# Minibinder mutants against a Lar family restriction alleviation protein

A tryptophan on a short strand marks the binding site on the target, a Lar family restriction alleviation protein from Hyphomicrobiales. Around it lie cysteine-bearing loops, several acidic residues and a group of leucines. The binder is a helical minibinder of 92 residues. All structures and effects described here come from computation, not from experiment.

Target sequence: MLNRYHAGNCPFCRQGRLFLFRNGTTEDIYAHCEECEWGYLTPQEIEQTSGFLTLLEDFEADYATLEEISRSVWANYTLAKADDKSGNP

Starting binder: PNAAVRRLKALWRQIKEGRRQMVETKRLIKKYPGDMRLRRRLAELTAEVRSLLGQSFDIARNDPELSPRERDDALTLANIFAMQFQMTLNFQ

Folding the sequences together gives this model.
């Protein structure tokens, strides 16, 4: 893992950035809001504001690598790289 | 940086951590339903998060250091966290 990537601002709370993670169980790549912790499985869910509270799901997660993102539904989505000093969420 | 905003962000972090611990404790109760220490811990966590939510609403409503935009944002987040707290209470 080299960097943290995000998909812009959360449409639900409008306060946090949406960082991309890998679900340790399903291997799906999803977006997670750093402020309200709402999750989005696909870019369409961001556009429709149809996410879920990730805490209530029973899985482990790690920040997605660029390689993992490139093989996912997020491959062509506009992403930004976060400036990284330590990398903890 | 605004001191009220810093206090709110600290409260948000504590609320999120408390909710995480509530969910974990509920999962442990399912595994060990006879362990009364887990039930007591869940009650304590619930009371703590409820108190932190109250503090965050108080600051969001009343702190004179918040600009109108900061106040609106703070109230929006407080309401979202209150809804998520209720979802966590209902989590089985």
């Amino acid at each position: 893992m080299l960097n943290r990537y995000h998909a812009g601002n959360c449409p639900f709370c409008r306060q946090g950035r949406l960082f991309l993670f890998r679900n340790g169980t399903t291997e799906d790549i999803y977006a997670h809001c750093e402020e309200c912790e709402w999750g989005y499985l696909t870019p369409q869910e961001i556009e429709q504001t149809s996410g879920f509270l990730t805490l209530l799901e029973d899985f482990e997660a790690d920040y997605a690598t660029l390689e993992e993102i490139s093989r996912s539904v997020w491959a062509n989505y506009t992403l930004a790289k976060a400036d990284d000093k330590s990398g903890n969420p | 940086p605004n001191a009220a905003v810093r206090r709110l962000k600290a409260l948000w972090r504590q609320i999120k951590e408390g909710r995480r611990q509530m969910v974990e404790t509920k999962r442990l109760i399912k595994k060990y339903p006879g362990d009364m220490r887990l039930r007591r811990r869940l009650a304590e966590l619930t009371a703590e998060v409820r108190s932190l939510l109250g503090q965050s609403f108080d600051i969001a409503r009343n702190d004179p250091e918040l600009s109108p935009r900061e106040r609106d944002d703070a109230l929006t987040l407080a309401n979202i966290f209150a809804m998520q707290f209720q979802m966590t209470l209902n989590f089985q």

The starting binder meets the target with helices 1 and 3. Each mutant is made from, and compared with, the current lead, meaning the best design up to that point.

## p.Asp73Lys + p.Met83Val

After these two helix 3 mutations, predicted affinity for the target is far lower. In the current lead, Asp73 hydrogen-bonds to target Gln15, and Met83 rests against target Phe12 and Trp38. The mutant cannot be placed reliably, so its contacts are unknown. Valine may be too short to reach the aromatic pair, but the charge reversal at 73 could also matter.

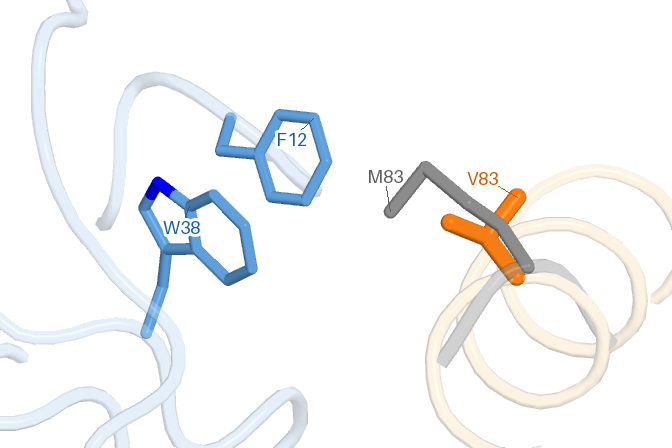
p.Met83Val is overlaid on the earlier pose, with the old side chain gray, the new one orange, and target Phe12 and Trp38 blue. The close-ups each come from a single predicted structure, whose polar contacts are dashed; some don't hold up in repeat predictions, and the text doesn't count them.

## p.Asp73Glu + p.Gln84Arg

Carrying this pair, the binder is greatly impaired in modelled binding relative to the current lead. Gln84 normally hydrogen-bonds to the backbone of target Cys36 and touches target Leu53. No dependable complex emerges for the mutant. Glutamate keeps the charge beside target Gln15, so the longer, charged arginine is the more obvious suspect, though neither change is tested alone.

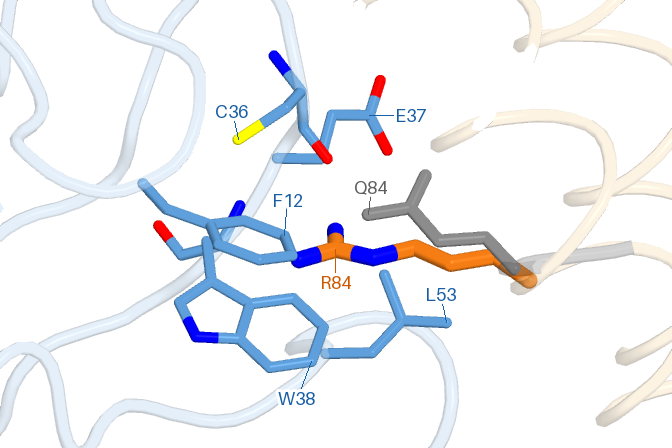
p.Gln84Arg is overlaid on the earlier pose near target Cys36, Trp38 and Leu53.

## p.Arg20Asn + p.Val23Phe

When you put these mutations into helix 1, predicted affinity falls sharply. Both original residues lean on target Leu55, and Arg20 also forms a salt bridge with target Glu37. The mutant's position is uncertain. Asparagine cannot supply that charge pair, and phenylalanine may crowd the leucine.

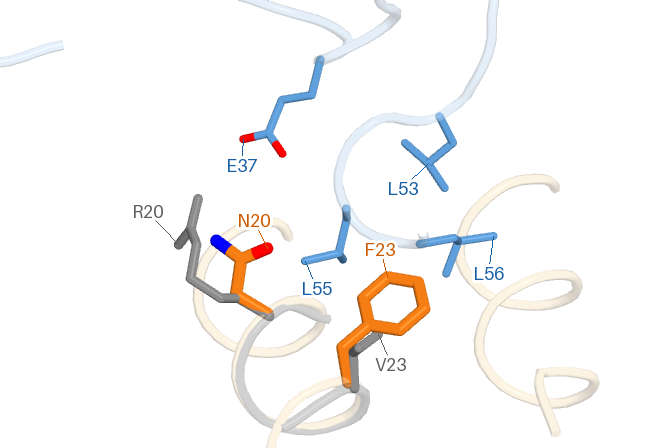
p.Arg20Asn + p.Val23Phe is overlaid on the earlier pose near target Glu37 and Leu55.

## p.Leu77Asn + p.Gln84Tyr

With this pair tried, binding drops steeply, per model. Binder Leu77 covers target Cys13 and Gln15, while Gln84 bonds to the target backbone at Cys36. The new contacts cannot be assigned with confidence. A small polar residue plausibly covers the cysteine poorly, and a rigid ring is unlikely to reproduce glutamine's bonding geometry.

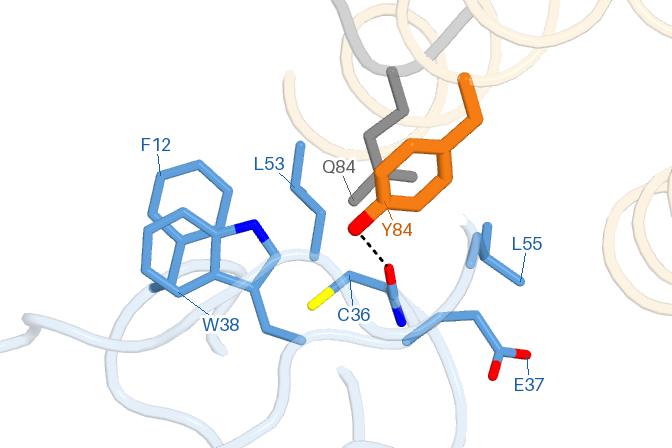
p.Gln84Tyr appears with target Cys36, Trp38 and Leu53.

## p.Arg19Met + p.Asp73Pro

After these mutations, computed affinity is far higher. Position 19 in helix 1 trades a salt bridge with target Glu37 for nonpolar contact with target Leu55, which binder Val23 stops packing against. Pro73 stays against target Gln15 but loses the hydrogen bond. Methionine may suit the leucine surface, yet the contacts do not explain so large a gain. This mutant becomes the current lead.

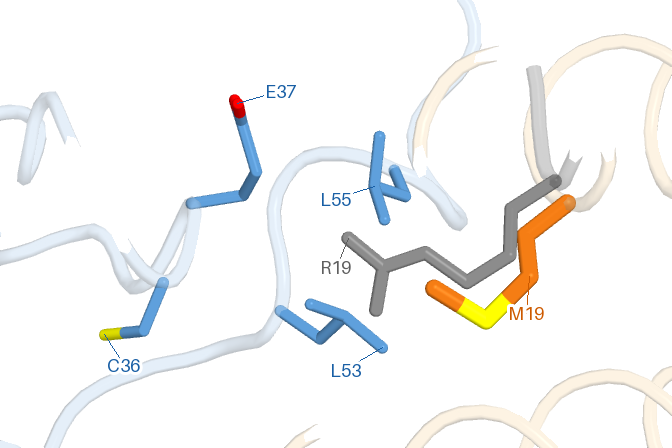
p.Arg19Met appears with target Glu37, Leu53 and Leu55.

## p.Pro73Asp + p.Thr88Ile

Carrying these helix 3 mutations, the binder is improved in predicted binding. The restored Asp73 keeps proline's contact with target Gln15 and adds a hydrogen bond through its own backbone. Thr88 only grazes target Leu56, whereas Ile88 grazes both Leu53 and Leu56. Either the bond or the more hydrophobic side chain near the leucines could help. Both mutations join Met19 in the current lead.

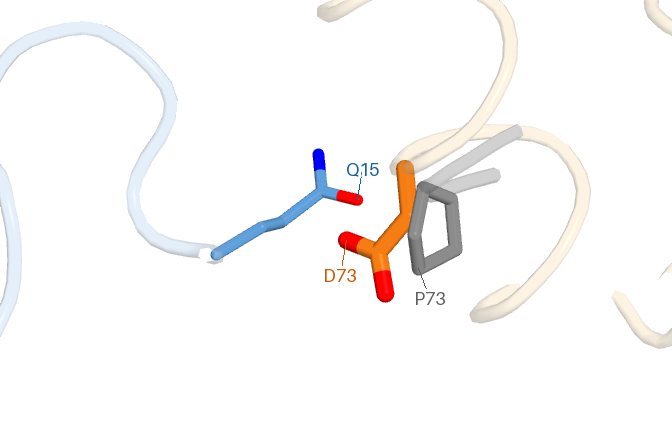
p.Pro73Asp appears beside target Gln15.

## p.Arg27Gln + p.Phe81Trp + p.Met87Tyr + p.Phe91Ile

When you put all four into the binder, expected affinity falls a long way. In the current lead, Arg27 of helix 1 bonds to the target backbone at Leu56 and Glu57 and lies against Asp58. Phe81 meets target Cys36, Met87 meets target Trp38 and Leu53, and Phe91, in the terminal loop, meets target Leu56. Larger rings at 81 and 87 might not fit, but without a trustworthy structure the cause stays open.

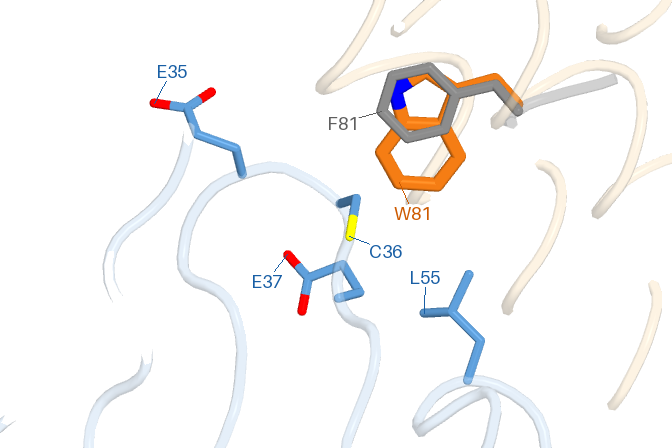
p.Phe81Trp appears with target Glu35, Cys36 and Glu37.

## p.Val23Phe + p.Phe81His

Trying these together makes binding drop heavily, per model. Val23 now only brushes target Leu55 and Leu56, and Phe81 lies on target Cys36. The mutant has no well-defined placement. Phe23 again accompanies a large loss, which suggests limited room there, although the more polar His81 may contribute.

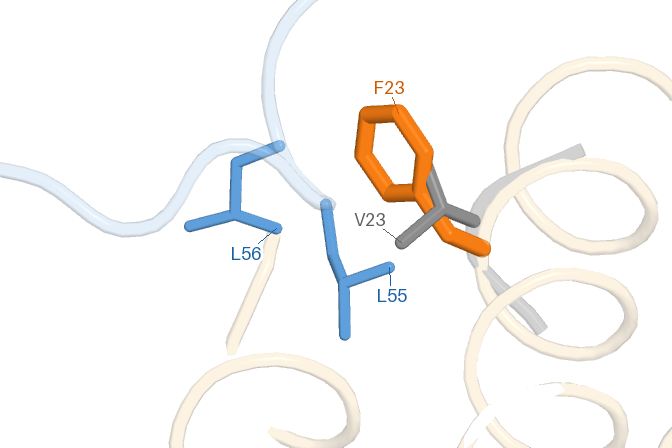
p.Val23Phe appears with target Leu55 and Leu56.

## p.Trp12His + p.Met19Arg + p.Ser56Ala + p.Leu77Met

After these four mutations, predicted affinity is higher. Arg19 keeps methionine's contact with target Leu55, regains the salt bridge to Glu37 and bonds to the backbone of Cys36. Met77 retains leucine's contacts with target Cys13 and Gln15 and also reaches Glu35 and Cys36, so its flexible chain spans two loops. Binder positions 12 (helix 1) and 56 (helix 2) have no lasting target contact before or after.

Elsewhere, Val23 returns to target Leu55, Arg27 bonds to that leucine's backbone, and Gln84 meets target Trp38. In exchange, Lys16 loses a salt bridge to target Glu37, Phe81 eases off target Cys36, and Met87 leaves target Leu53. Arg19 and Met77 are plausible contributors, but neither is isolated. All four mutations pass into the current lead.

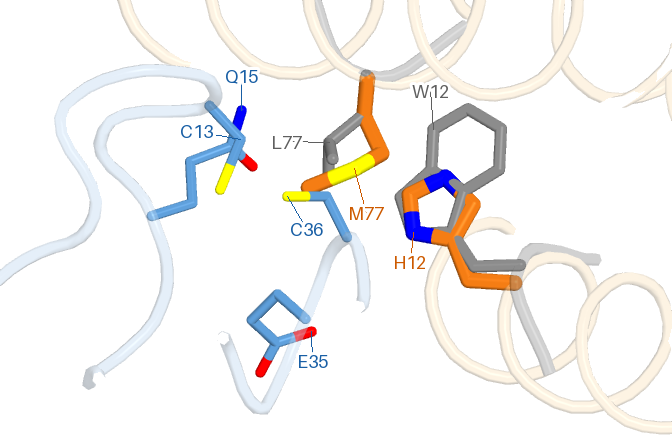
p.Leu77Met + p.Trp12His appears with target Cys13, Gln15, Glu35 and Cys36.

## p.Arg20Ile + p.Met77Tyr

Carrying this pair, the binder is severely impaired in computed binding. Ile20 scarcely reaches target Leu55, where Arg20 rests. Tyr77 keeps target Gln15 but gives up Cys13, Glu35 and Cys36. Binder Lys16 gains a salt bridge to target Glu35 while losing its backbone bonds to Glu34 and Glu35 and its contact with Glu37. Binder Met87 regains target Leu53. The stiff ring may be unable to follow methionine's path between the loops.

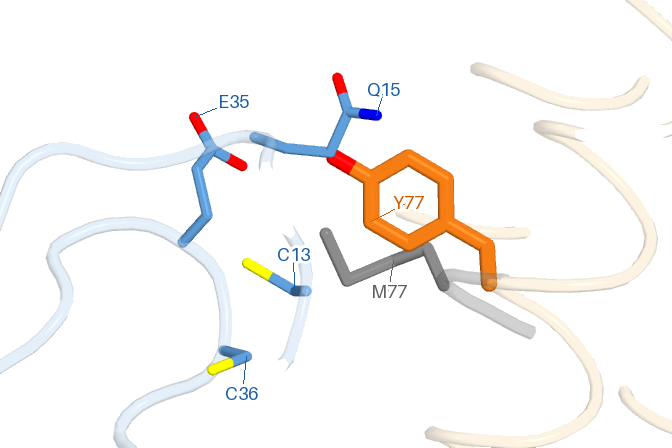
p.Met77Tyr appears with target Cys13, Gln15, Glu35 and Cys36.

## p.Arg27Val + p.Phe81Tyr

When you put these into the binder, modelled affinity falls sharply. Arg27 bonds to the backbone of target Leu55 and Leu56 and pairs with Asp58, while Val27 makes no persistent contact. Tyr81 turns a glancing contact into a hydrogen bond to the backbone of target Glu35. That bond apparently cannot make up for the missing arginine.

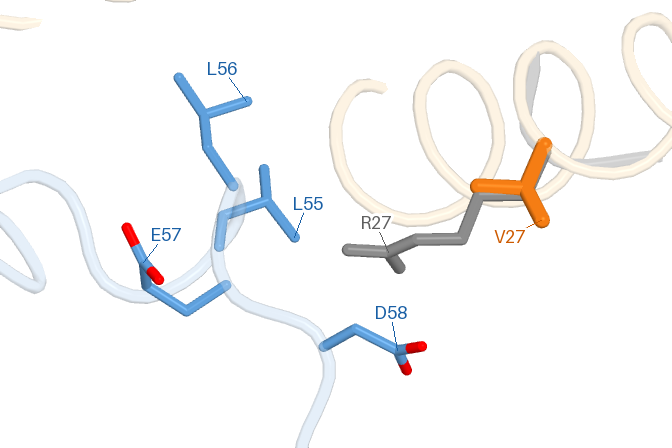
p.Arg27Val appears with target Leu55, Leu56 and Asp58.

## p.Arg27His + p.Ile80Met + p.Met83Ala + p.Ile88Tyr

With this set tried, binding drops greatly, per model. Besides Arg27, it replaces three hydrophobic residues of helix 3: Ile80 on target Phe12 and Cys13, Met83 on target Phe12 and Trp38, and Ile88, now settled on target Leu53 and Leu55. No reliable arrangement is found. Histidine and alanine probably lack the reach of the residues they replace, but the effects cannot be separated.

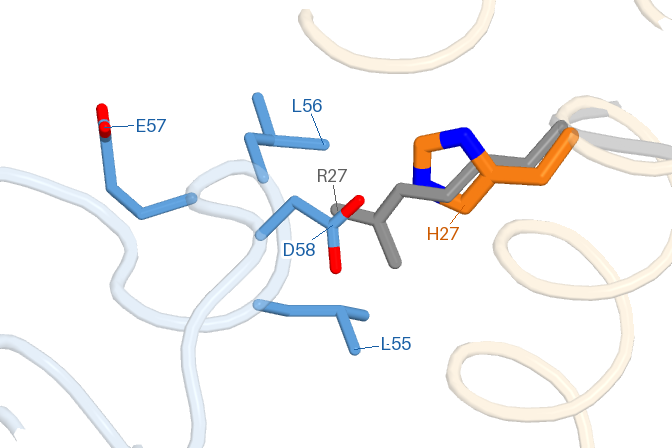
p.Arg27His is overlaid on the earlier pose near target Leu55, Leu56 and Asp58.

## p.Arg27Ile + p.Ile88Val

After these mutations, predicted affinity is lower. Ile27 loses arginine's backbone bonds and its salt bridge to target Asp58. Val88, one carbon smaller than isoleucine, only skims the target leucines. Lost polar bonds and looser packing could each account for the decline.

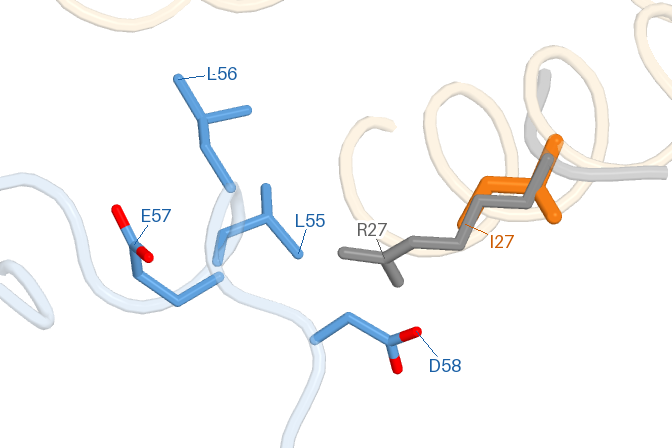
p.Arg27Ile appears with target Leu55, Leu56 and Asp58.

## p.Asp72Glu + p.Phe81Arg

Carrying these helix 3 mutations, the binder is impaired in expected binding. Position 72 loses a faint contact with target Arg14. Arg81 bonds to the backbone of target Glu35, a residue Phe81 only brushes, while binder Lys16 loses its own bond there and Gln84 leaves target Trp38. The new bond seems to replace an existing one instead of adding to the interface.

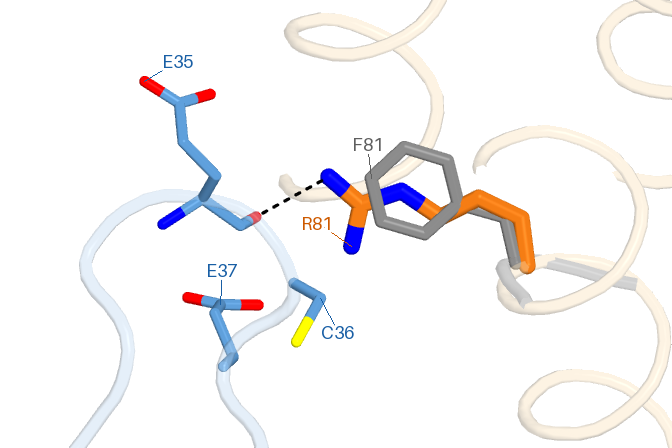
p.Phe81Arg appears with target Glu35, Cys36 and Glu37.

## p.Phe81Val + p.Met87Trp

When you put this pair into the binder, computed affinity falls steeply. Val81 loses phenylalanine's light touch on target Glu35 and Cys36. Trp87 keeps methionine's contact with target Trp38 but not with Leu56, and binder Arg19 loses its bond to the target backbone at Cys36. A flexible chain may fit between Trp38 and Leu56 better than a broad ring.

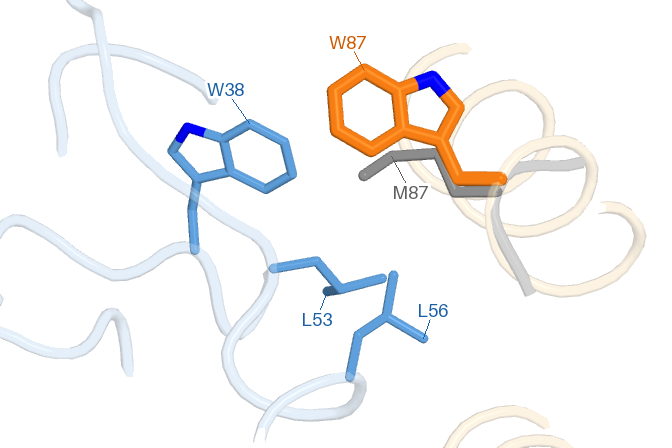
p.Met87Trp appears with target Trp38, Leu53 and Leu56.

## p.Arg27His + p.Met77Trp

Trying these together sends binding far down, per model. They replace the arginine that pairs with target Asp58 and the methionine that spans target Cys13 and Cys36. The resulting complex is too uncertain to read. Histidine is shorter than arginine and mostly neutral, and tryptophan may be too bulky between the loops.

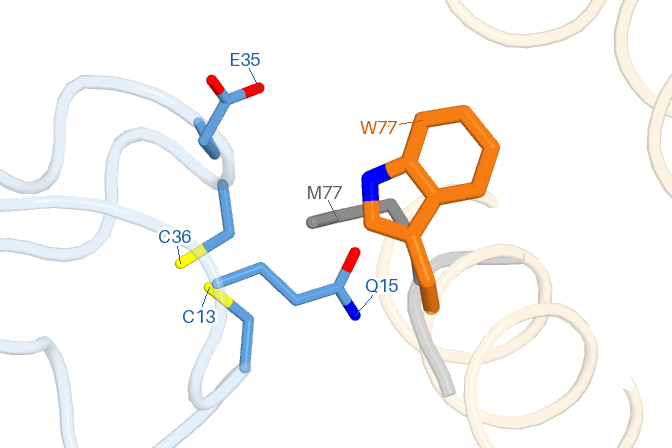
p.Met77Trp is overlaid on the earlier pose near target Cys13, Gln15, Glu35 and Cys36.

## p.Lys16Ile + p.Phe81Ile

After these mutations, predicted affinity is much lower. Lys16 in helix 1 donates hydrogen bonds to the backbone of target Glu34 and Glu35. The isoleucine side chain has no donor and merely grazes Glu35 and Glu37. Ile81 loses the light contact with that loop, and binder Arg19 lets go of target Cys36, Glu37 and Leu55. The lysine may help seat this part of helix 1.

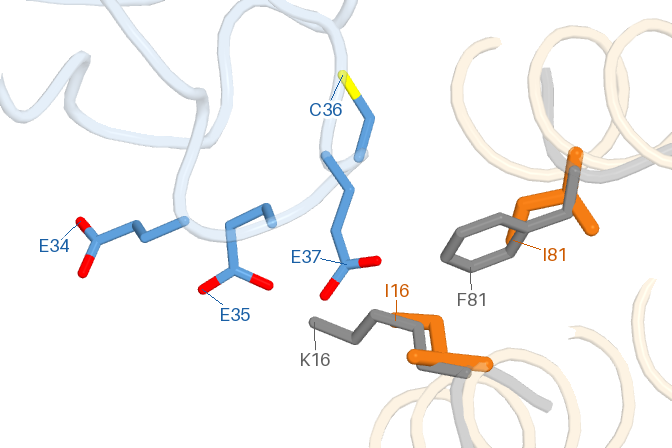
p.Lys16Ile + p.Phe81Ile appears with target Glu34, Glu35, Cys36 and Glu37.

## p.Glu70Asp + p.Asp73Asn

Carrying these helix 3 mutations, the binder is essentially unchanged in modelled binding. Neither residue at 70 holds a target contact, and Asn73 keeps aspartate's packing and hydrogen bond with target Gln15. That bond uses the binder's backbone, which may explain why the charge seems dispensable. The mutations are not carried forward.

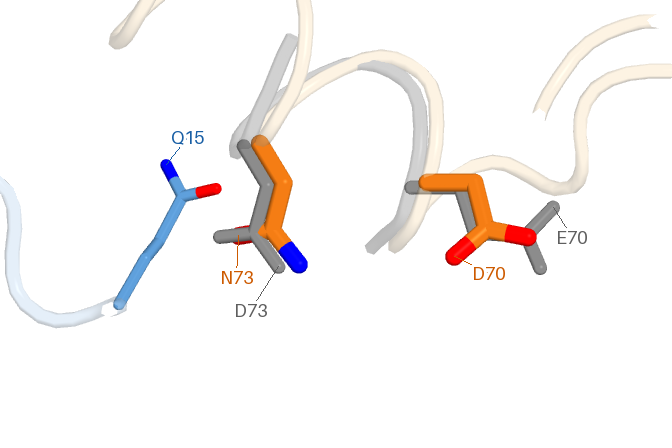
p.Glu70Asp + p.Asp73Asn appears with target Gln15.

## p.Trp12His + p.Ser56Ala + p.Leu77Met + p.Thr88Ile

These are the net differences between the start and the best design overall, which has a confidently modelled interface and far stronger predicted binding.

Final binder: PNAAVRRLKALHRQIKEGRRQMVETKRLIKKYPGDMRLRRRLAELTAEVRSLLGQAFDIARNDPELSPRERDDALTMANIFAMQFQMILNFQ

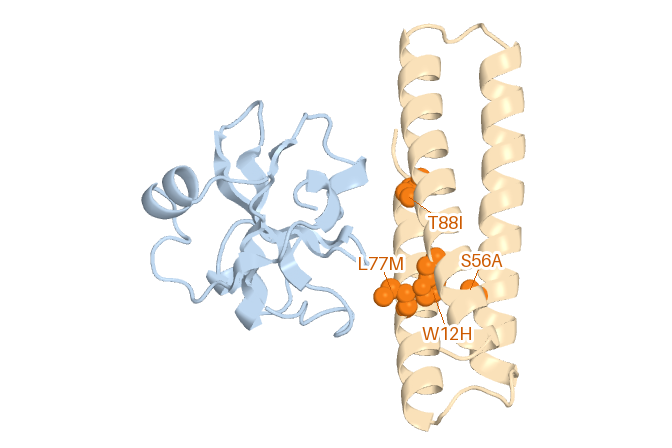
The whole final complex shows the target in pale blue and the binder in pale orange, with side chains that differ from the start as orange spheres.

On helix 1, the predictions favor long, positively charged side chains that reach the target's acidic groups and backbone. Lys16 engages target Glu34 and Glu35, Arg19 engages target Cys36 and Glu37, and Arg27 engages target Leu55, Leu56 and Asp58. Position 19 also accepts methionine. Arg20 and the compact Val23 flank target Leu55.

On helix 3, they favor flexible or branched hydrophobic residues: Met77 across the cysteine loops, Ile80 and Met83 at target Phe12, Met83 and Met87 at target Trp38, and Ile88 on the leucines, joined there by Phe91 from the terminal loop. Gln84 supplies a bond to the target backbone, while position 73 tolerates aspartate, asparagine or proline.

The predictions disfavor replacing Lys16 or Arg27, shortening Met83, and placing aromatic rings at binder positions 23, 77, 84 or 87. New hydrogen bonds from position 81 come with no net gain. Every mutant combines changes, so each of these preferences is an inference.